# Mutating a minibinder against an XRE family transcriptional regulator

The target is a transcriptional regulator of the XRE family, or possibly one domain of it. The binder is a helical protein of 78 residues.

Target sequence: MDTQTLAKDSLAKRIAGEIVLSDESGKIIQKWRNIFKIPQRRLADEMKIMPSVISDYENGRRKSPGVKIVKRMVQAMISLDEKTGGKVIQEFSVLPTQAVLSDAILDMKEFETPIETKDFAKIIEAPIVVREDLTKKRIYGYTVVDSLKAITDLSSTDMVKLYGLTSERALIFVKSHTGRSSMIALKVTNLRPGLVVLQGSEKIDDLAKRIAELEGIPIAITKIKNIEDLIKTLKKNF

Starting binder: MTEYQRGRLEWLYKSLKMKEELLKEVQEDLEKAEAKGDDSAENKRFIREIEMDIRVVKSVIALTKYQIYEVLEEARRQ

Modelled complex:
């Protein structure tokens, strides 16, 4: 079985399971449609239904989509991604079926309701200092990462584990010096998180800045100097 | 060759070119840092970081080349 088929099957099962198991399936449908960057009309066209049907499911006017509708939605999202080069399928192809915490991942959380980057940054005392124009991006989780351990594991393709269920999250690099190596690693793995947070940094390397500017990745520096205090703050607030 | 395979190859070759360009830039940074002749602990740490960055980028280049090989081999078997 080729890697494309395995990736598609794994992603399809993840999306369908999340929709079926959620008390608010419409929010999950909207979440995944946004991850794939598919407008409602485009999804409806692929499914050969009216856009209002998608809107009704997403806002809860239609409840409990049947198994056939869920199947068609998932197949349509995957098919549309394939037509544009399979970017989401490819990102998911390196994700484990179940998230396995490595020594590099210190904490990870998935949000049911998205949070704007400006609000997330404020909670962890992390002013955004690169791409401040992107403070209204929405994120669906965070991952706290030991910078050195993550970088040393890069060759094993484990960097995608930083994303949990979605790339639309904050990646929080602790023990960071200037963000240089972290941003190089993100660039070469094509990981584009919604926000990068550096802990332990006083300044940002020029190359890290340039990568963030070109890739559209806001960078924040947290004022919280103690890693355990940072994690405690995250657990208290999320 | 399928449309998916063609799109994947285009993405991989574009990605490979970007990584090779980044490697050259990081290698130039190393040359500049070494040319300073600065034996400070700070500069030695910076040099070690750049050396690690080079190793990381080279590793991902090798992986990308292998992924290109895989797609080409799949297409050849069709």
């Amino acid at each position: 079985m080729d890697t494309q088929t395995l990736a598609k099957d794994s992603l399809a099962k993840r999306i369908a399971g999340e929709i079926v198991l959620s008390d608010e399936s419409g929010k999950i449908i909207q979440k995944w449609r946004n991850i794939f960057k598919i407008p409602q009309r485009r999804l409806a066209d692929e499914m050969k239904i009216m856009p209002s049907v998608i809107s009704d499911y997403e806002n809860g006017r239609r409840k409990s989509p049947g198994v056939k509708i869920v199947k068609r939605m998932v197949q349509a999202m995957i098919s549309l991604d394939e037509k544009t080069g399979g970017k989401v399928i490819q990102e998911f192809s390196v994700l484990p079926t179940q998230a396995v915490l490595s020594d590099a991942i210190l904490d990870m959380k998935e949000f049911e309701t998205p949070i704007e980057t400006k609000d997330f940054a404020k909670i962890i005392e992390a002013p955004i200092v690169v791409r401040e124009d992107l403070t209204k991006k929405r994120i669906y989780g965070y991952t706290v990462v030991d910078s050195l351990k993550a970088i040393t594991d890069l060759s094993s393709t484990d960097m995608v584990k930083l994303y949990g269920l979605t790339s639309e999250r904050a990646l929080i690099f602790v023990k960071s010096h200037t963000g240089r190596s972290s941003m190089i690693a993100l660039k070469v793995t094509n990981l584009r998180p919604g926000l990068v947070v550096l802990q332990g940094s006083e300044k940002i390397d020029d190359l890290a800045k340039r990568i963030a500017e070109l890739e559209g990745i806001p960078i924040a520096i947290t004022k919280i100097k103690n890693i355990e205090d940072l994690i405690k703050t995250l657990k208290k607030n999320f | 060759m399928t449309e998916y395979q063609r799109g994947r190859l285009e993405w991989l070759y574009k990605s490979l070119k970007m990584k090779e360009e980044l490697l050259k830039e990081v290698q130039e940074d190393l040359e500049k840092a070494e040319a300073k002749g600065d034996d400070s602990a700070e500069n030695k740490r910076f040099i070690r970081e750049i050396e690690m960055d080079i190793r990381v980028v080279k590793s991902v280049i090798a992986l990308t080349k292998y992924q290109i090989y895989e797609v080409l081999e799949e297409a050849r078997r069709q």

The site is largely helical. On the target, hydrophobic Ile184, Val188 and Leu207 lie among basic Arg180, Lys187 and Arg210, with His177 and Asn190 in loops. All structures and binding changes here come from computation, not from the lab. Each mutant is built on, and compared with, the best binder so far, called the working design. Mutated positions always belong to the binder.

## Met52→Gln and Val60→Phe

With the starting binder as reference, predicted affinity increases following these two mutations in helix 2. Val60 packs against target Val188, while the larger phenylalanine also reaches Ser156 and Thr189. Gln52 only grazes target Ile151, as methionine does, and brushes Thr152 too. The ring's wider coverage is the likelier cause, although neither mutation is tested alone. Both enter the working design.

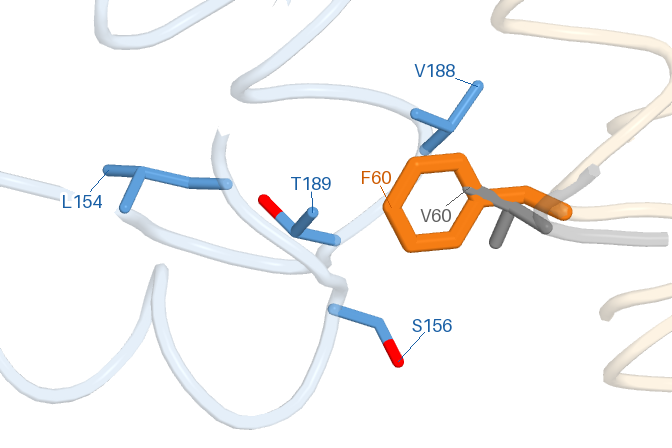
Val60→Phe beside target Leu154, Ser156, Val188 and Thr189, with the old side chain gray, the new one orange and target residues blue. Dashes in these pictures mark polar contacts in a single prediction; only those that persist from model to model count as bonds in the text.

## Leu22→Met, Glu25→Asp, Glu49→Leu and Ile50→Val

Modelled binding is severely impaired, and the mutant is discarded. Met22 packs more closely than leucine, against target Lys187, Val188 and Ile211. But Asp25, one carbon shorter than glutamate, loses the salt bridge to target Arg210. Leu49 gives up light contact with target His177 and Ser181, and binder Arg45 also leaves His177. Val50 still just grazes target Arg180. The lost polar contacts may outweigh the added packing.

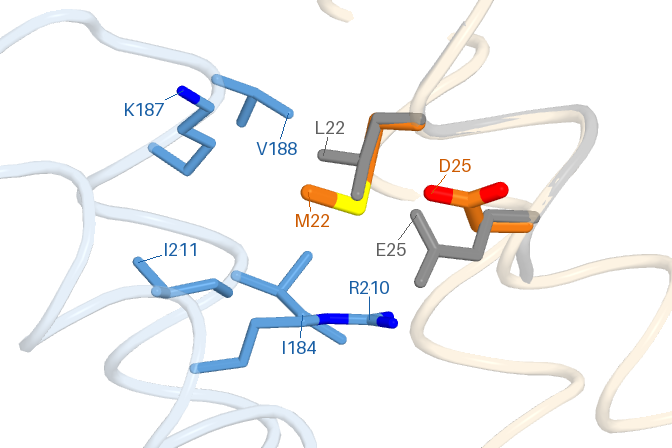
Leu22→Met and Glu25→Asp near target Lys187, Val188, Arg210 and Ile211, with the old binder laid onto the new pose.

## Phe46→Leu and Phe60→Leu

This variant is one to drop, as it is predicted to bind far worse. Phe46 lightly touches target Arg180 and Asp205, whereas leucine makes no lasting contact. Leu60 keeps target Ser156 and Val188 but loses Thr189. Leucine preserves hydrophobicity without a ring's broad face, which may matter at either position.

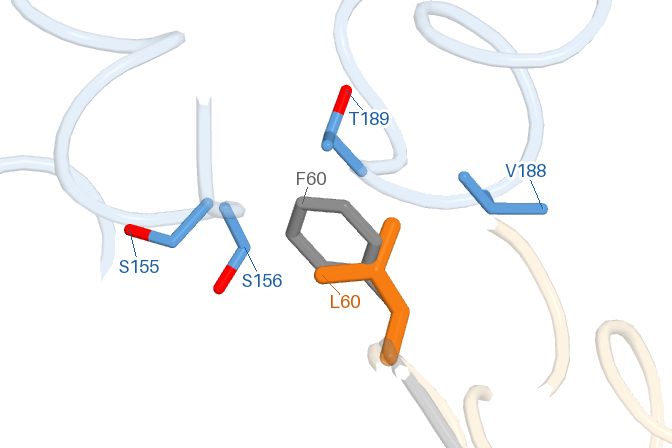
Phe60→Leu near target Ser156, Val188 and Thr189, with the old binder laid onto the new pose.

## Leu22→Phe and Glu25→Lys

For this mutant, we'd expect much weaker binding than the working design's. Phe22 turns leucine's glancing contacts with target Ile184, Lys187, Val188 and Leu207 into close packing, and adds Ile211. Lys25, however, reverses the charge facing target Arg210, and the salt bridge disappears. Again, extra packing accompanies a lost ion pair, and the mutant is set aside.

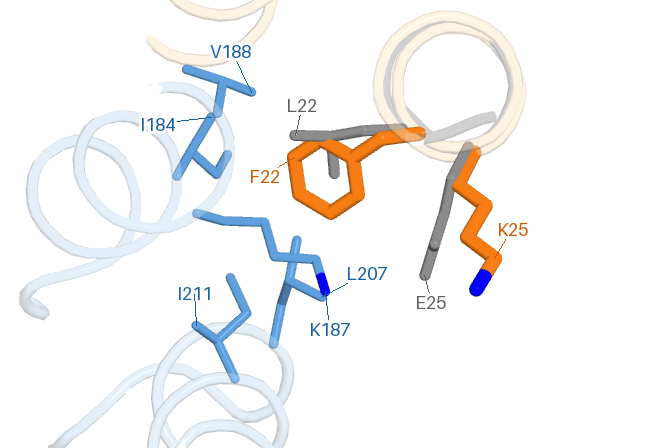
Leu22→Phe and Glu25→Lys with target Ile184, Lys187, Val188, Leu207 and Ile211, the old binder overlaid on the new pose.

## Glu25→Asp, Val26→Ala, Asp29→Tyr and Phe46→Met

Together, these changes sharply decrease the binder's predicted affinity, and none is kept. The mutant cannot be placed reliably on the target, so its contacts are unknown. In the working design, Glu25 pairs with target Arg210 and Asp29 with Arg180, which Val26 and Phe46 also brush. Shortening one acid and removing the other plausibly undermines both salt bridges.

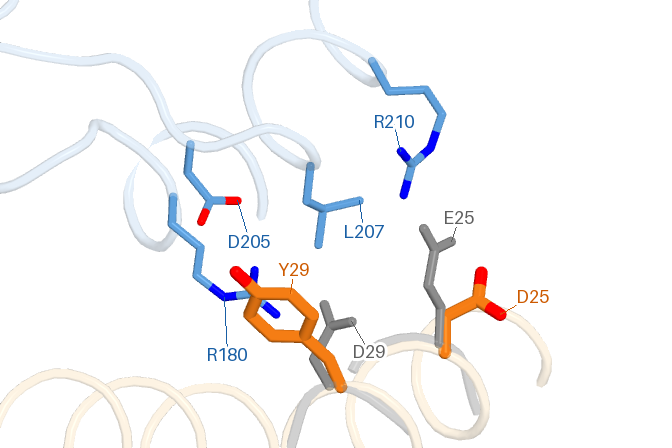
Asp29→Tyr and Glu25→Asp near target Arg180, Asp205, Leu207 and Arg210, with the mutant laid onto the earlier design's pose.

## Leu22→Arg and Glu49→Gly

The computed outcome is a large loss of binding, with no trustworthy pose, so the working design stays. Arginine would bring a positive charge to hydrophobic target Ile184, Val188 and Leu207, close to Lys187. Glycine removes the side chain near target His177 and Ser181 and tends to destabilize helices. Either could be responsible.

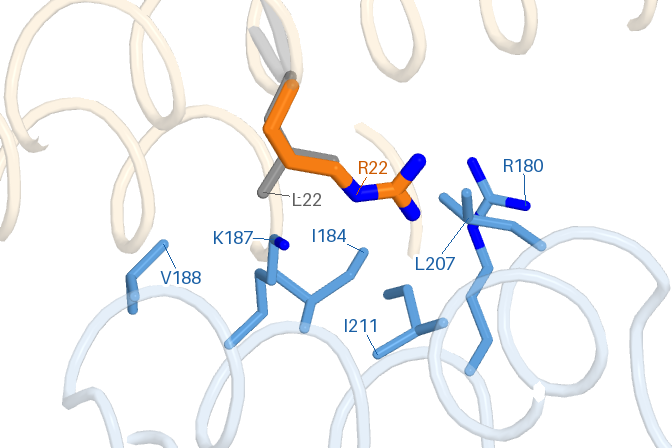
Leu22→Arg among target Arg180, Ile184, Lys187, Val188 and Leu207, with the mutant laid onto the earlier design's pose.

## Leu22→Tyr and Phe60→Ile

Predicted affinity falls steeply relative to the working design, and the pair is rejected. With the pose uncertain, only chemistry offers clues. Tyrosine adds bulk and a hydroxyl where Leu22 meets a mostly hydrophobic target surface, and isoleucine may be too compact to span target Ser156, Val188 and Thr189.

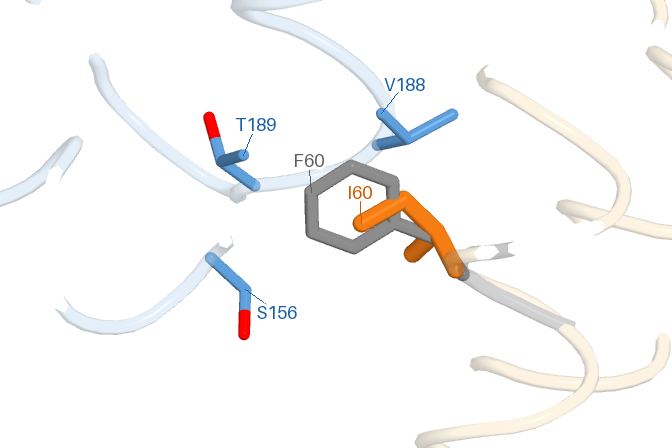
Phe60→Ile near target Ser156, Val188 and Thr189, with the mutant laid onto the earlier design's pose.

## Glu31→Arg and Gln52→Ile

Binding is preserved in the prediction, leaving the working design unchanged. Position 31 has no stable target contact with either charge. Ile52 skims target Ile151 and Thr152 just as glutamine does, suggesting that this contact is too light for polarity to matter.

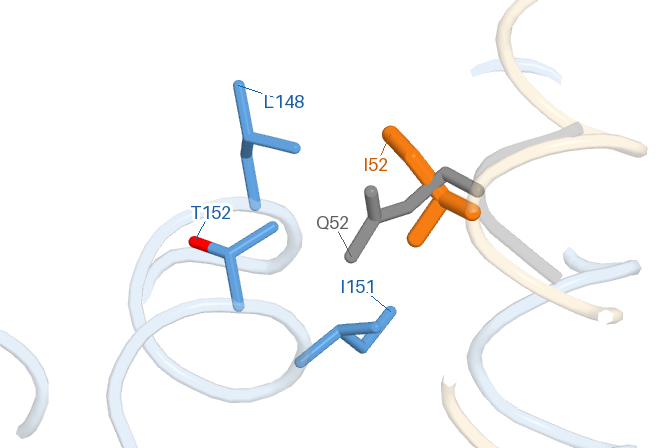
Gln52→Ile beside target Leu148, Ile151 and Thr152.

## Lys19→Met, Val26→Ile, Asp53→Glu and Phe60→Leu

This variant is predicted to bind worse and is dropped. Met19 rests on target Val188 as lysine does, and Ile26 packs more firmly than valine on Ile184. Glu53 retains aspartate's salt bridge to target Arg180 and hydrogen bond to Ser181, which binder Glu49 now also bonds to. But Leu60 holds only target Val188, and binder Val57 loses its packing there. Thinner coverage around Val188 is a plausible cause.

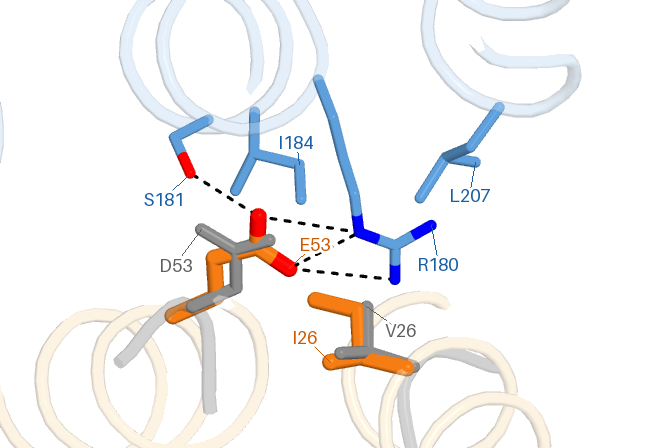
Asp53→Glu and Val26→Ile with target Arg180, Ser181, Ile184 and Leu207.

## Met18→Gln, Lys19→Val, Glu49→Gln and Phe60→Ser

We'd expect this mutant to bind far more weakly, so it is not retained. New hydrogen bonds run from binder Gln18, Gln49 and Ser15 to target Lys187, Ser181 and Asn190, respectively. Yet Val19 scarcely reaches target Val188, Val57 slips off it, and Ser60 loses Ser156 and Thr189. Binder Arg45 also leaves target His177. The hydrogen bonds apparently cannot replace so much packing.

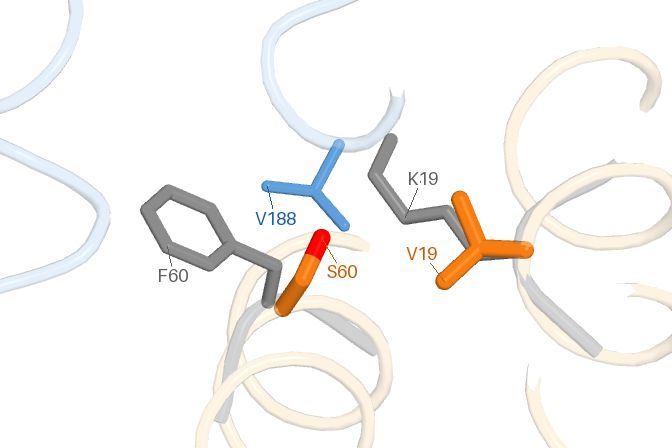
Phe60→Ser and Lys19→Val around target Val188, with the old binder laid onto the new pose.

## Lys14→Arg and Ala62→Glu

These changes do not appreciably alter the binder's computed affinity, and neither is adopted. Neither position engages the target consistently before or after, which probably explains why even an added charge is tolerated.

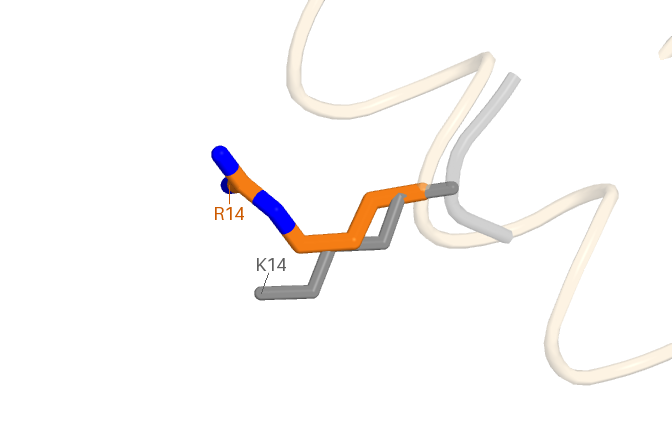
Lys14→Arg, with no target residue close enough to draw.

## Lys19→Arg and Val26→Met

The predicted result is a major loss of binding, and both mutations are discarded. Locally they look helpful: Arg19 keeps lysine's packing on target Val188 and adds a hydrogen bond to its backbone, while Met26 packs on Ile184. Elsewhere, though, binder Asp53 loses its salt bridge to target Arg180. Methionine may disturb that arginine, which Val26 only brushes, but this pair cannot establish it.

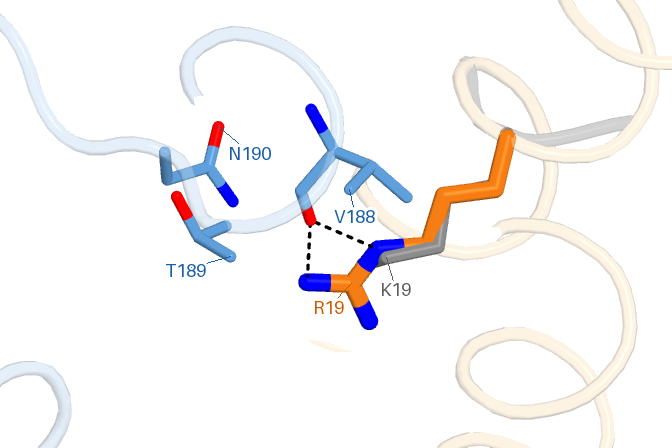
Lys19→Arg near target Val188, Thr189 and Asn190, with the old binder laid onto the new pose.

## Ser15→Glu and Arg45→Thr

Against the working design, modelled affinity is maintained, and the mutations are not carried forward. Glu15 packs on target Asn190, which serine hardly reaches, while the shorter Thr45 loses arginine's contact with target His177. The effects may cancel, or both may be small.

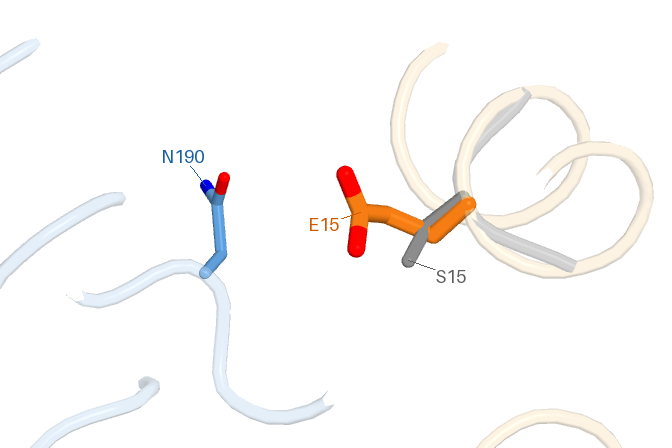
Ser15→Glu beside target Asn190, with the old binder laid onto the new pose.

## Ser15→Asp, Val26→Asn, Ile50→Val and Val56→Met

Predicted binding is improved, and all four mutations join the working design. Two faint contacts become hydrogen bonds: Asp15 to target Asn190, and Asn26 to target Arg180. Val50 now packs against that arginine. Where Val56 only grazes target Ile151 and Val188, the longer methionine settles on Ile184 and Ala185, although binder Val57 loses its packing on Val188.

Polar groups meeting polar partners and methionine covering hydrophobic surface could all contribute. None can be credited alone, and Ile50→Val also appears in an earlier mutant that fares much worse.

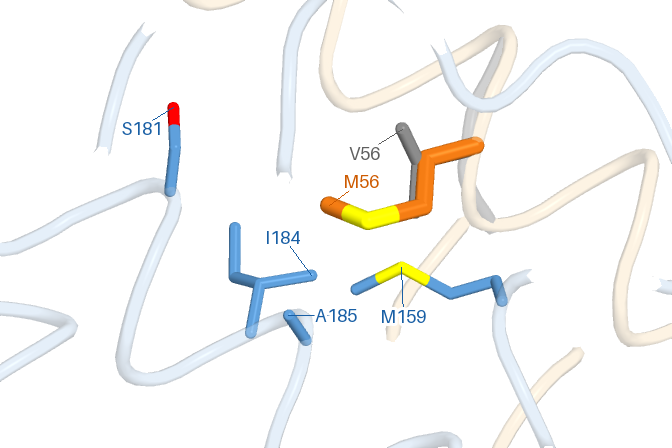
Val56→Met among target Met159, Ser181, Ile184 and Ala185, with the old binder laid onto the new pose.

## Gln52→Leu and Glu70→Asn

This variant is predicted to bring neither gain nor loss, so the working design stands. Leu52 trades glutamine's packing on target Thr152 for Ile151, and position 70 stays clear of the target. Binder Glu74 gains hydrogen bonds to target Thr3, without evident benefit.

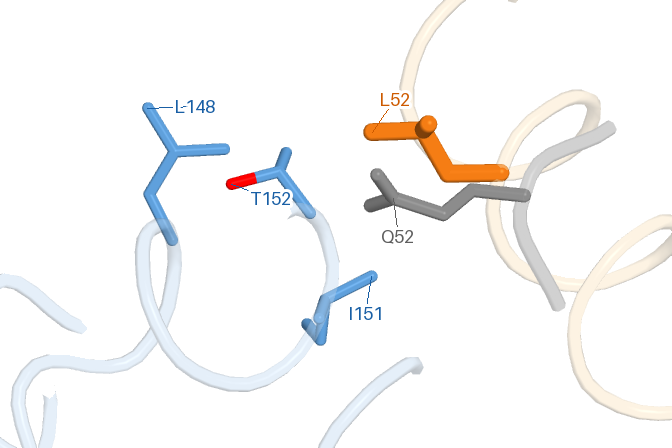
Gln52→Leu beside target Leu148, Ile151 and Thr152.

## What the target wants from a binder

The best design carries Ser15→Asp, Val26→Asn, Ile50→Val, Met52→Gln, Val56→Met and Val60→Phe. It is predicted to bind far better than the starting binder, with a confidently modelled interface.

Final binder: MTEYQRGRLEWLYKDLKMKEELLKENQEDLEKAEAKGDDSAENKRFIREVEQDIRMVKSFIALTKYQIYEVLEEARRQ

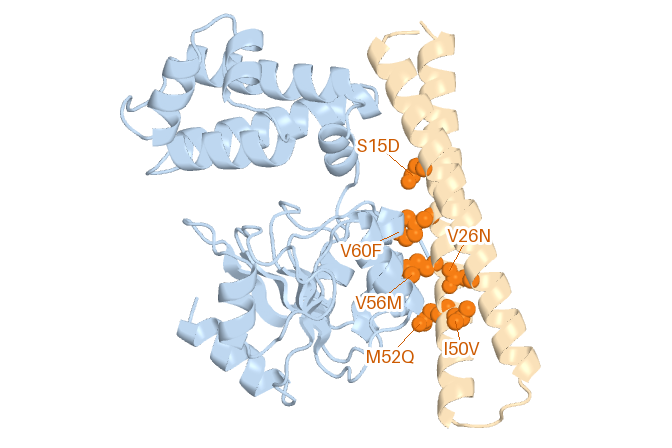
The final complex, with the target pale blue, the binder pale orange and side chains that differ from the start as orange spheres.

The predictions favor acids facing the target's arginines: binder Glu25 for Arg210, and Asp29 and Asp53 for Arg180. Binder Asn26 adds a hydrogen bond to Arg180, while Phe46 and Val50 pack against it. At the target's loops, polar binder residues fit, with Asp15 bonding to Asn190 and Glu42, Arg45 and Glu49 to His177.

They also favor broad hydrophobic coverage, with the binder's aromatic Phe60 on target Val188 and Thr189, its flexible Met56 on Ile184 and Ala185, and Leu22 on Leu207. Binder positions 14, 31, 52, 62 and 70 appear tolerant.

The changes to avoid are shortening or reversing the acid at binder position 25, shrinking Phe60, and replacing Leu22, Phe46 or Glu49, though each is tested only alongside other mutations. Across these predictions, new contacts do not make up for a broken salt bridge to target Arg180 or Arg210.